# Tuning a nanobody against yeast EUG1

The target is a thioredoxin domain of EUG1, a protein disulfide-isomerase from Saccharomyces cerevisiae.

Target sequence: YREGTAKPIVKSEEIPKEQKSNVYKIVGKTHDDIVHDDDKDVLVKYYATWCIHSKRFAPIYEEIANVLASDESVRDKILIAEVDSGANDILSFPVTGYPTIALYPAGNNSKPIIFNKIRNLEDVFEFIKESGT

Starting nanobody: QVQLQESGGGLVQAGGSLRLSCAASGSTSRFIAMGWYRQAPGKEREFVAGIYSDGGTYYADSVKGRFTISRDNDTVYLQMNSLKPEDTAVYYCAASKLAGERYLRQAKYWGQGTQVTVSS

A model of the two together, with the target as the first chain:
């Protein structure tokens, strides 16, 4: 129910002043600007803080980011990122399950490629190689 | 090709003011973070001020209350008031597609610098 001239509310966290991890924290108001990058593939974990599957995968996802950040040949070609879907509205890509892992290849202006294999380090690396640039 | 061009530097007496500007051109997408660094002779480049695309601002403690960063699209400004001799440095503009001080410090895009000299 809305009255008259009420504006829609699009939820977003504030942009973090610090990035404390090699997993880049995307917020609602930065999402579309970050994931559609001309030079980098962008892998995004859409998670919910109350989801046990998201919590169990988090340390694996962190390790993926750390391995890629330490590899000089690829660290400037891929961004490993996450967004808290409970705290940020992402209207361009509605997520129906958590966690959802999606790859936005460099130069992609359309929908991402969804990861649908087992959530482990090796399968995610293979996905990045096969689906990325 | 992305280019950043600073302007507004110069010589000013202590207690005076200067306004720096930096225009970014050649980018196909918006910069999430823009900001200013400075480097005095013989010292490491240090952060001065940054601003995000949503208008959020942040400052080094040494300039807080004296400097004001602002932004109009991909043009960023630094109003420097109550200038001190220790503010003497080359001021560099930086721009990043990612937010966070770490990413701005490691930014791909930098200006060539503009000299600010504050005489006592």
């Amino acid at each position: 129910y809305r009255e008259g001239t009420a504006k829609p509310i699009v939820k977003s966290e504030e942009i973090p002043k610090e990035q404390k991890s090699n997993v880049y924290k995307i917020v609602g108001k930065t999402h579309d600007d970050i994931v559609h990058d001309d030079d980098k593939d962008v892998l995004v974990k859409y998670y919910a803080t109350w989801c046990i599957h998201s919590k169990r995968f988090a340390p694996i996802y962190e390790e993926i980011a750390n391995v890629l950040a330490s590899d000089e040949s690829v660290r400037d070609k891929i961004l490993i990122a996450e967004v808290d879907s409970g705290a940020n509205d992402i209207l361009s890509f509605p997520v129906t399950g958590y966690p959802t892992i999606a790859l936005y290849p460099a130069g992609n202006n359309s929908k991402p490629i969804i990861f649908n294999k087992i959530r482990n380090l090796e399968d995610v690396f293979e996905f990045i190689k096969e689906s990325g640039t | 090709q992305v280019q950043l061009q600073e302007s507004g530097g110069g010589l000013v007496q202590a207690g005076g003011s200067l306004r720096l500007s930096c225009a970014a051109s050649g980018s196909t997408s918006r910069f999430i973070a823009m900001g200013w660094y400075r480097q005095a002779p013989g010292k490491e480049r240090e952060f001065v001020a940054g601003i995000y695309s949503d208008g959020g601002t942040y400052y080094a403690d040494s300039v807080k209350g004296r400097f004001t960063i602002s932004r109009d699209n991909d043009t960023v400004y630094l109003q420097m008031n109550s200038l001190k001799p220790e503010d003497t440095a080359v001021y560099y503009c930086a721009a990043s597609k990612l937010a966070g001080e770490r990413y701005l410090r490691q930014a791909k895009y930098w200006g060539q610098g503009t000299q600010v000299t504050v005489s006592s």

The target site combines a loop running from Glu14 to Tyr24, a helix bearing Lys29, Thr30, Asp33 and Ile34, a second loop from His36 to Lys40, and Leu79 on a strand. Numbering is sequential along each chain, not by an antibody scheme. Nothing here is measured: structures and effects on binding are all computed.

Each mutant is built on and compared with the working design, meaning the best so far. Substitutions are always in the nanobody.

## 1. Ile32Val + Tyr58Ser

Ile32 in CDR1 rests on the target's Thr30 and Asp33, and Tyr58 in CDR2 lies against target Lys17. The pair is predicted to be harmful and is dropped. Val32 reaches only Thr30, and Ser58 makes no lasting contact, so the smaller side chains probably bury too little surface.

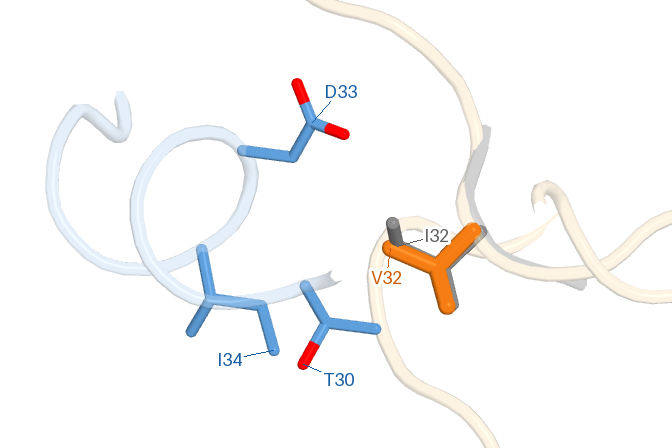
Ile32Val beside target Thr30, Asp33 and Ile34, with the old side chain gray, the new one orange and the target blue. Throughout, dashed lines are the polar contacts of just the one model drawn; the discussion ignores those that don't recur across predictions.

## 2. Leu98Ile + Ala99Pro

In CDR3, Leu98 sits in a hydrophobic patch of target Tyr24, Ile34 and Leu79, while the Ala99 backbone hydrogen-bonds to Tyr24. This mutant is predicted to be very harmful, and no reliable complex emerges. Branching near the backbone and a rigid proline could each distort the loop.

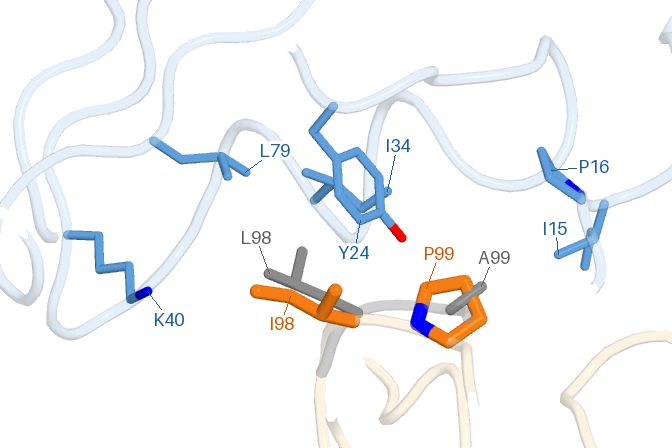
Leu98Ile + Ala99Pro near target Tyr24, Ile34 and Leu79.

## 3. Leu98Met + Arg102Thr

Leu98 covers that same patch, and Arg102 in CDR3 hydrogen-bonds to the backbone of target Ser21. Replacing both is predicted to be severely harmful, leaving the binding mode uncertain. Threonine may be too short to reach Ser21, and flexible methionine may settle less readily than leucine.

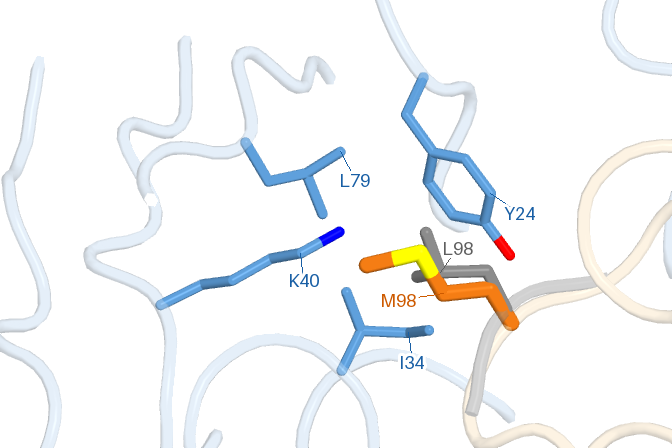
Leu98Met among target Tyr24, Ile34, Lys40 and Leu79.

## 4. Arg102Asn + Tyr103Gly

Arg102 bonds to target Ser21, and its neighbor Tyr103 leans on target Gln19 and Tyr24. The combination is predicted to be very harmful. The nanobody cannot be placed with confidence, plausibly because it gives up both an aromatic ring and a long hydrogen-bond donor.

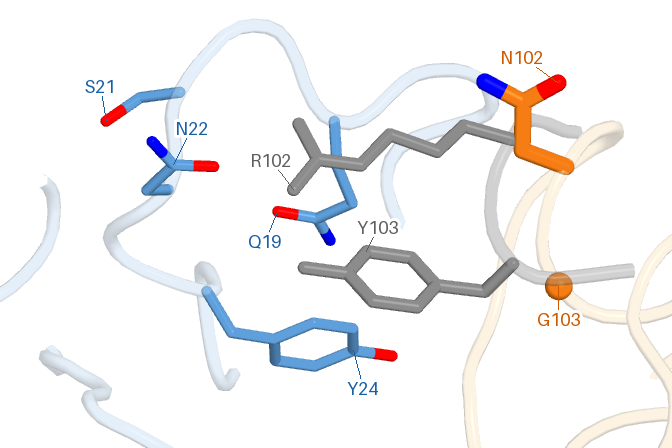
Arg102Asn + Tyr103Gly with target Gln19, Ser21, Asn22 and Tyr24.

## 5. Tyr52Phe + Tyr103Thr

Tyr52 in CDR2 touches target Ile15 and hydrogen-bonds to the backbone of Pro16 and Lys17, while Tyr103 covers target Gln19 and Tyr24. These substitutions are predicted to be harmful. Phe52 contacts Ile15 and Lys17 without the hydrogen bonds, and Thr103 has no stable partner. Either loss could explain the result.

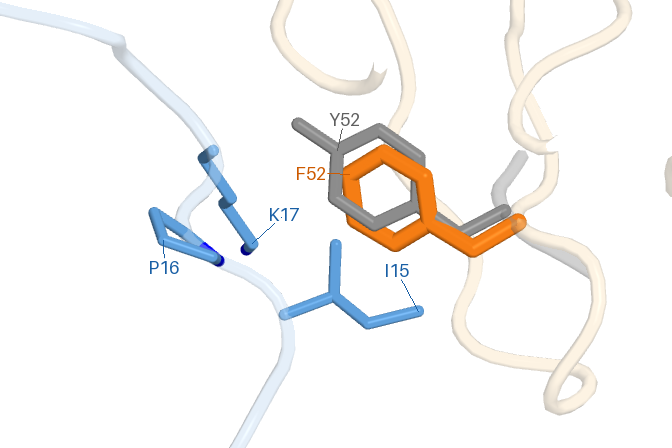
Tyr52Phe beside target Ile15, Pro16 and Lys17.

## 6. Tyr52Asn + Leu98Val

Tyr52 holds the target loop from Ile15 to Lys17, and Leu98 occupies the hydrophobic patch. Shrinking both is predicted to be strongly harmful, with no dependable bound structure. Less nonpolar surface at two separate contact points is a likely cause.

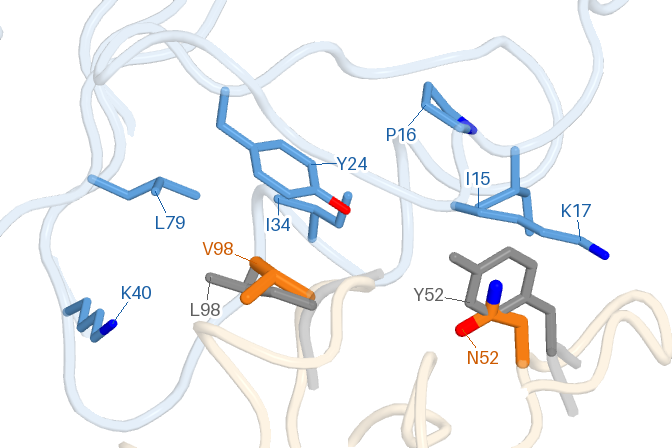
Tyr52Asn + Leu98Val with target Ile15, Lys17, Tyr24, Ile34 and Leu79.

## 7. Tyr103Trp + Gln106Asp

Tyr103 lies on target Gln19 and Tyr24, whereas Gln106, also in CDR3, has no consistent contact. The mutant is predicted to be harmful, and its placement is unclear. Tryptophan may be too bulky, or the added negative charge may be unwelcome near this acid-rich site.

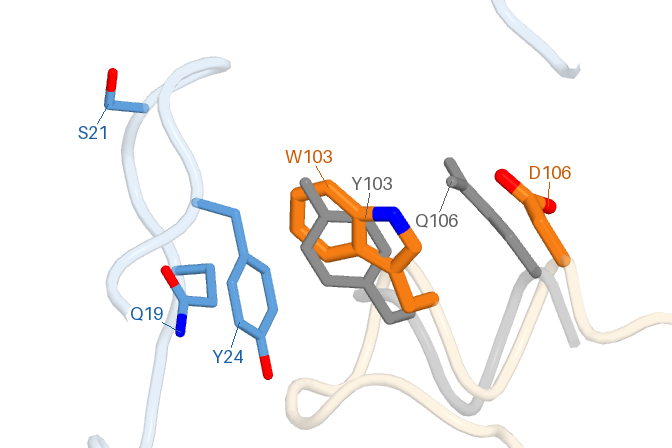
Tyr103Trp + Gln106Asp with target Gln19, Ser21 and Tyr24.

## 8. Ser53Trp + Leu98Lys

Ser53 in CDR2 only grazes target Ile15, while Leu98 meets target Tyr24, Ile34 and Leu79. This pair is predicted to be very harmful, so the starting nanobody remains the working design. No trustworthy complex results. Burying a charge in the patch is probably costly, and tryptophan may crowd CDR2.

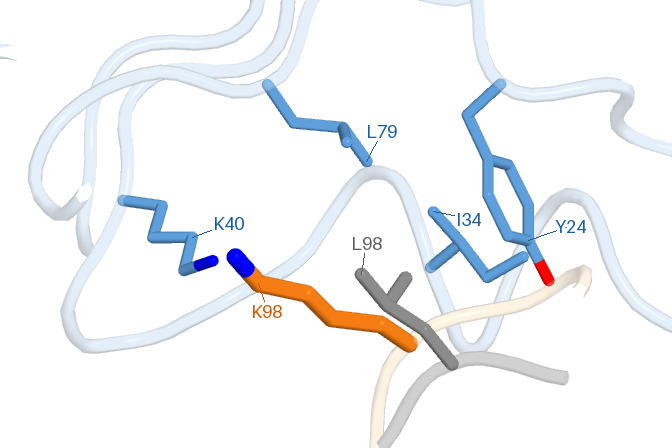
Leu98Lys laid onto the earlier design's pose, with target Tyr24, Ile34, Lys40 and Leu79.

## 9. Ser29Thr + Tyr58Phe

Ser29 in CDR1 has no regular target partner, and Tyr58 rests on target Lys17. The change is predicted to be helpful, and both substitutions enter the working design. Thr29 brushes target Asp33, and Phe58 keeps the Lys17 contact, suggesting that a ring suffices there without a hydroxyl. These small differences do not clearly explain the gain.

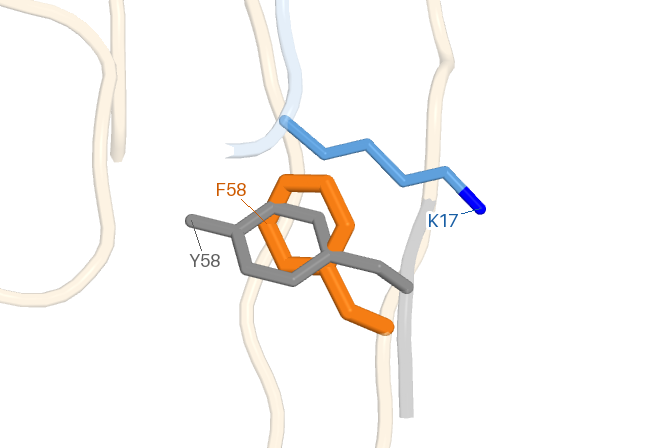
Tyr58Phe beside target Lys17.

## 10. Thr29Ser + Leu98Ile

Thr29 lightly touches target Asp33, and Leu98 sits in the hydrophobic patch. The outcome is predicted to be very harmful, with no convincing bound arrangement. Since the starting nanobody forms a modelled complex with Ser29, suspicion falls on isoleucine, whose branching probably fits the patch poorly.

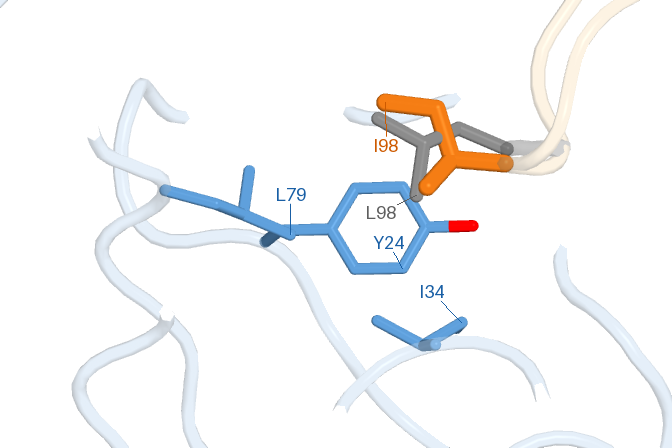
Leu98Ile among target Tyr24, Ile34 and Leu79.

## 11. Tyr52Ile + Gly100Asp

Tyr52 now contacts target Ile15 and Lys17 and bonds to the latter's backbone. Gly100 in CDR3 just reaches the same lysine. Changing them is predicted to be severely harmful, and the interface is left unresolved. Isoleucine may have an unsuitable shape, or the loop may lack room for aspartate.

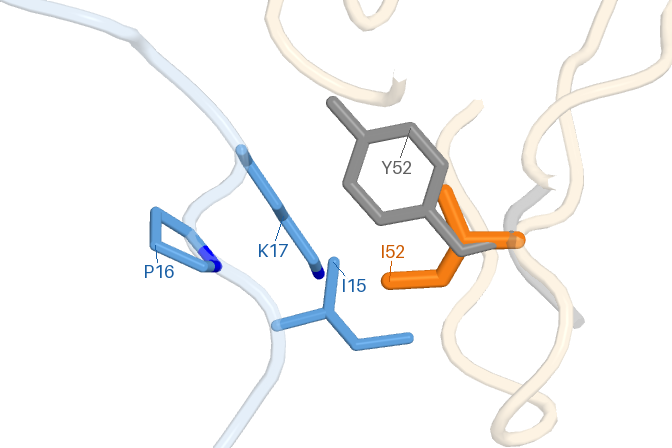
Tyr52Ile near target Ile15, Pro16 and Lys17.

## 12. Asp54Asn + Arg102Asn

Asp54 in CDR2 touches target Ile15 and forms a salt bridge with Lys29, while Arg102 bonds to target Ser21. Neutralizing both is predicted to be very harmful. The complex is too uncertain to read, but asparagine cannot form a salt bridge and probably lacks the reach of arginine.

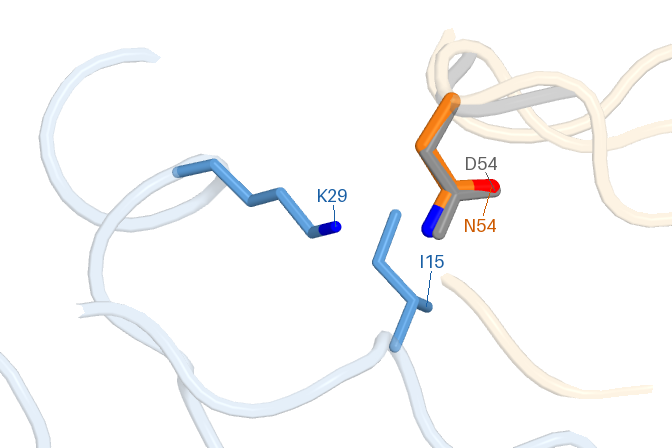
Asp54Asn laid onto the earlier design's pose, with target Ile15 and Lys29.

## 13. Tyr52Leu + Ala99Gly

Tyr52 lies against target Ile15 and Lys17, bonding to the Lys17 backbone, and the Ala99 backbone bonds to target Tyr24. This mutant is predicted to be very helpful and becomes the working design.

Leu52 keeps the nonpolar contacts without the hydrogen bond, and Gly99 retains the bond to Tyr24. Elsewhere, nanobody Ile32 gains target Ile15 and Ile34, and nanobody Asp54 bonds to the Ile15 backbone. Target Asp33 loses its contact with Ile32 and its salt bridge to nanobody Arg30. The smaller residues may let the loops settle closer to the hydrophobic surface, though neither can be credited alone.

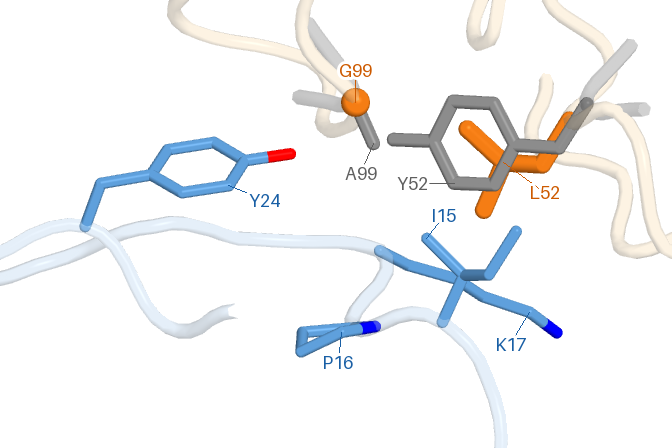
Tyr52Leu + Ala99Gly with target Ile15, Pro16, Lys17 and Tyr24.

## 14. Leu98Tyr + Tyr103Lys

Leu98 fills the patch, and Tyr103 contacts target Gln19 and Tyr24. Together the substitutions are predicted to be strongly harmful. Tyr98 keeps the patch contacts and adds a hydrogen bond to target Asp37, but Lys103 touches only Tyr24, and nanobody Arg102 loses a bond to target Asn22. Weaker support for that target loop may outweigh the new bond.

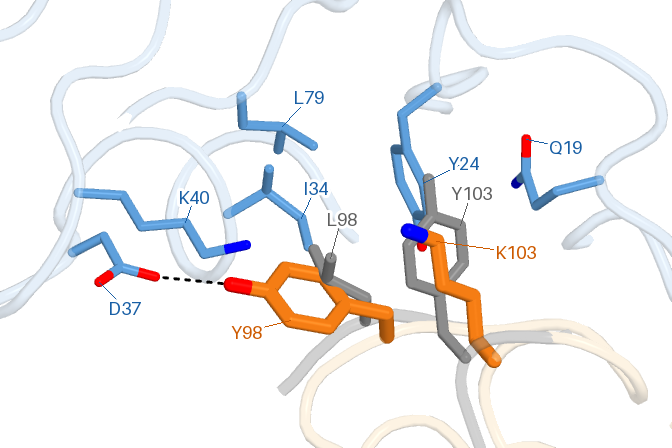
Leu98Tyr + Tyr103Lys with target Gln19, Tyr24, Ile34, Asp37 and Leu79.

## 15. Thr29Asn + Leu98Phe

Thr29 skims target Asp33 and His36, and Leu98 contacts target Tyr24, Ile34 and Leu79. The pair is predicted to be harmless but essentially neutral, so it is not kept. Asn29 makes no persistent contact, Phe98 covers the patch plus target Lys40, and nanobody Lys97 gains a salt bridge to target Asp37. The patch apparently accepts a nonpolar ring, although the added contacts bring no net gain.

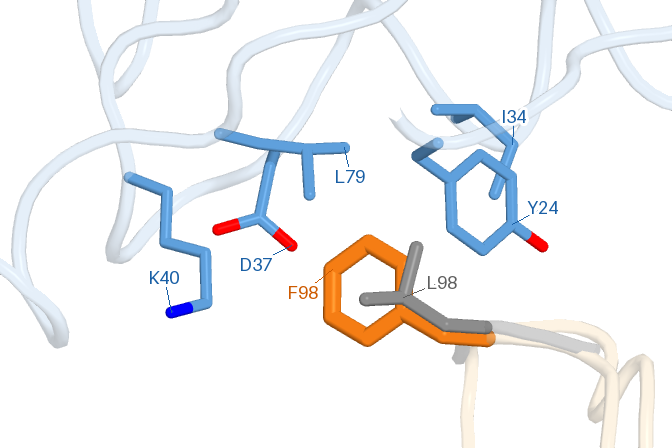
Leu98Phe among target Tyr24, Ile34, Asp37, Lys40 and Leu79.

## What this target wants

The best design is mutant 13, carrying Ser29Thr + Tyr52Leu + Tyr58Phe + Ala99Gly. It is predicted to be far better than the start, with a confidently modelled interface.

Final sequence: QVQLQESGGGLVQAGGSLRLSCAASGSTTRFIAMGWYRQAPGKEREFVAGILSDGGTFYADSVKGRFTISRDNDTVYLQMNSLKPEDTAVYYCAASKLGGERYLRQAKYWGQGTQVTVSS

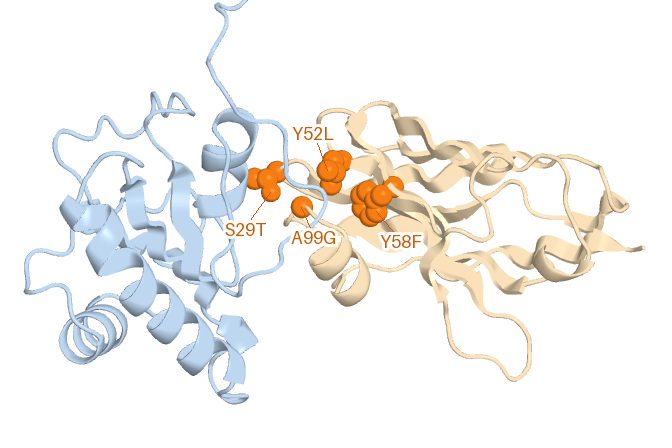
The final complex, with the target pale blue, the nanobody pale orange and side chains that differ from the start as orange spheres.

Substitutions come in pairs here, so preferences at single positions are inferences. In CDR3, the predictions favor leucine at 98 against target Tyr24, Ile34 and Leu79, with phenylalanine tolerated. They also favor a small residue at 99, and Arg102 and Tyr103 along the target loop. The final model adds a backbone bond from Glu101 to target Lys17 and a salt bridge from Lys108 to target Asp39.

In CDR1 and CDR2, the predictions favor nonpolar Ile32, Leu52 and Phe58 around target Ile15 and Lys17, with acidic Asp54 facing target Lys29. The hydroxyls at 52 and 58 appear dispensable.

The changes to avoid, judging by the mutants predicted to do harm, are beta-branched or charged residues at 98, proline at 99, aspartate at 100, and replacement of Asp54, Arg102 or Tyr103. Shape seems to matter alongside hydrophobicity: at both 52 and 98, the best design has leucine, while its isomer isoleucine appears only in mutants predicted to be far worse.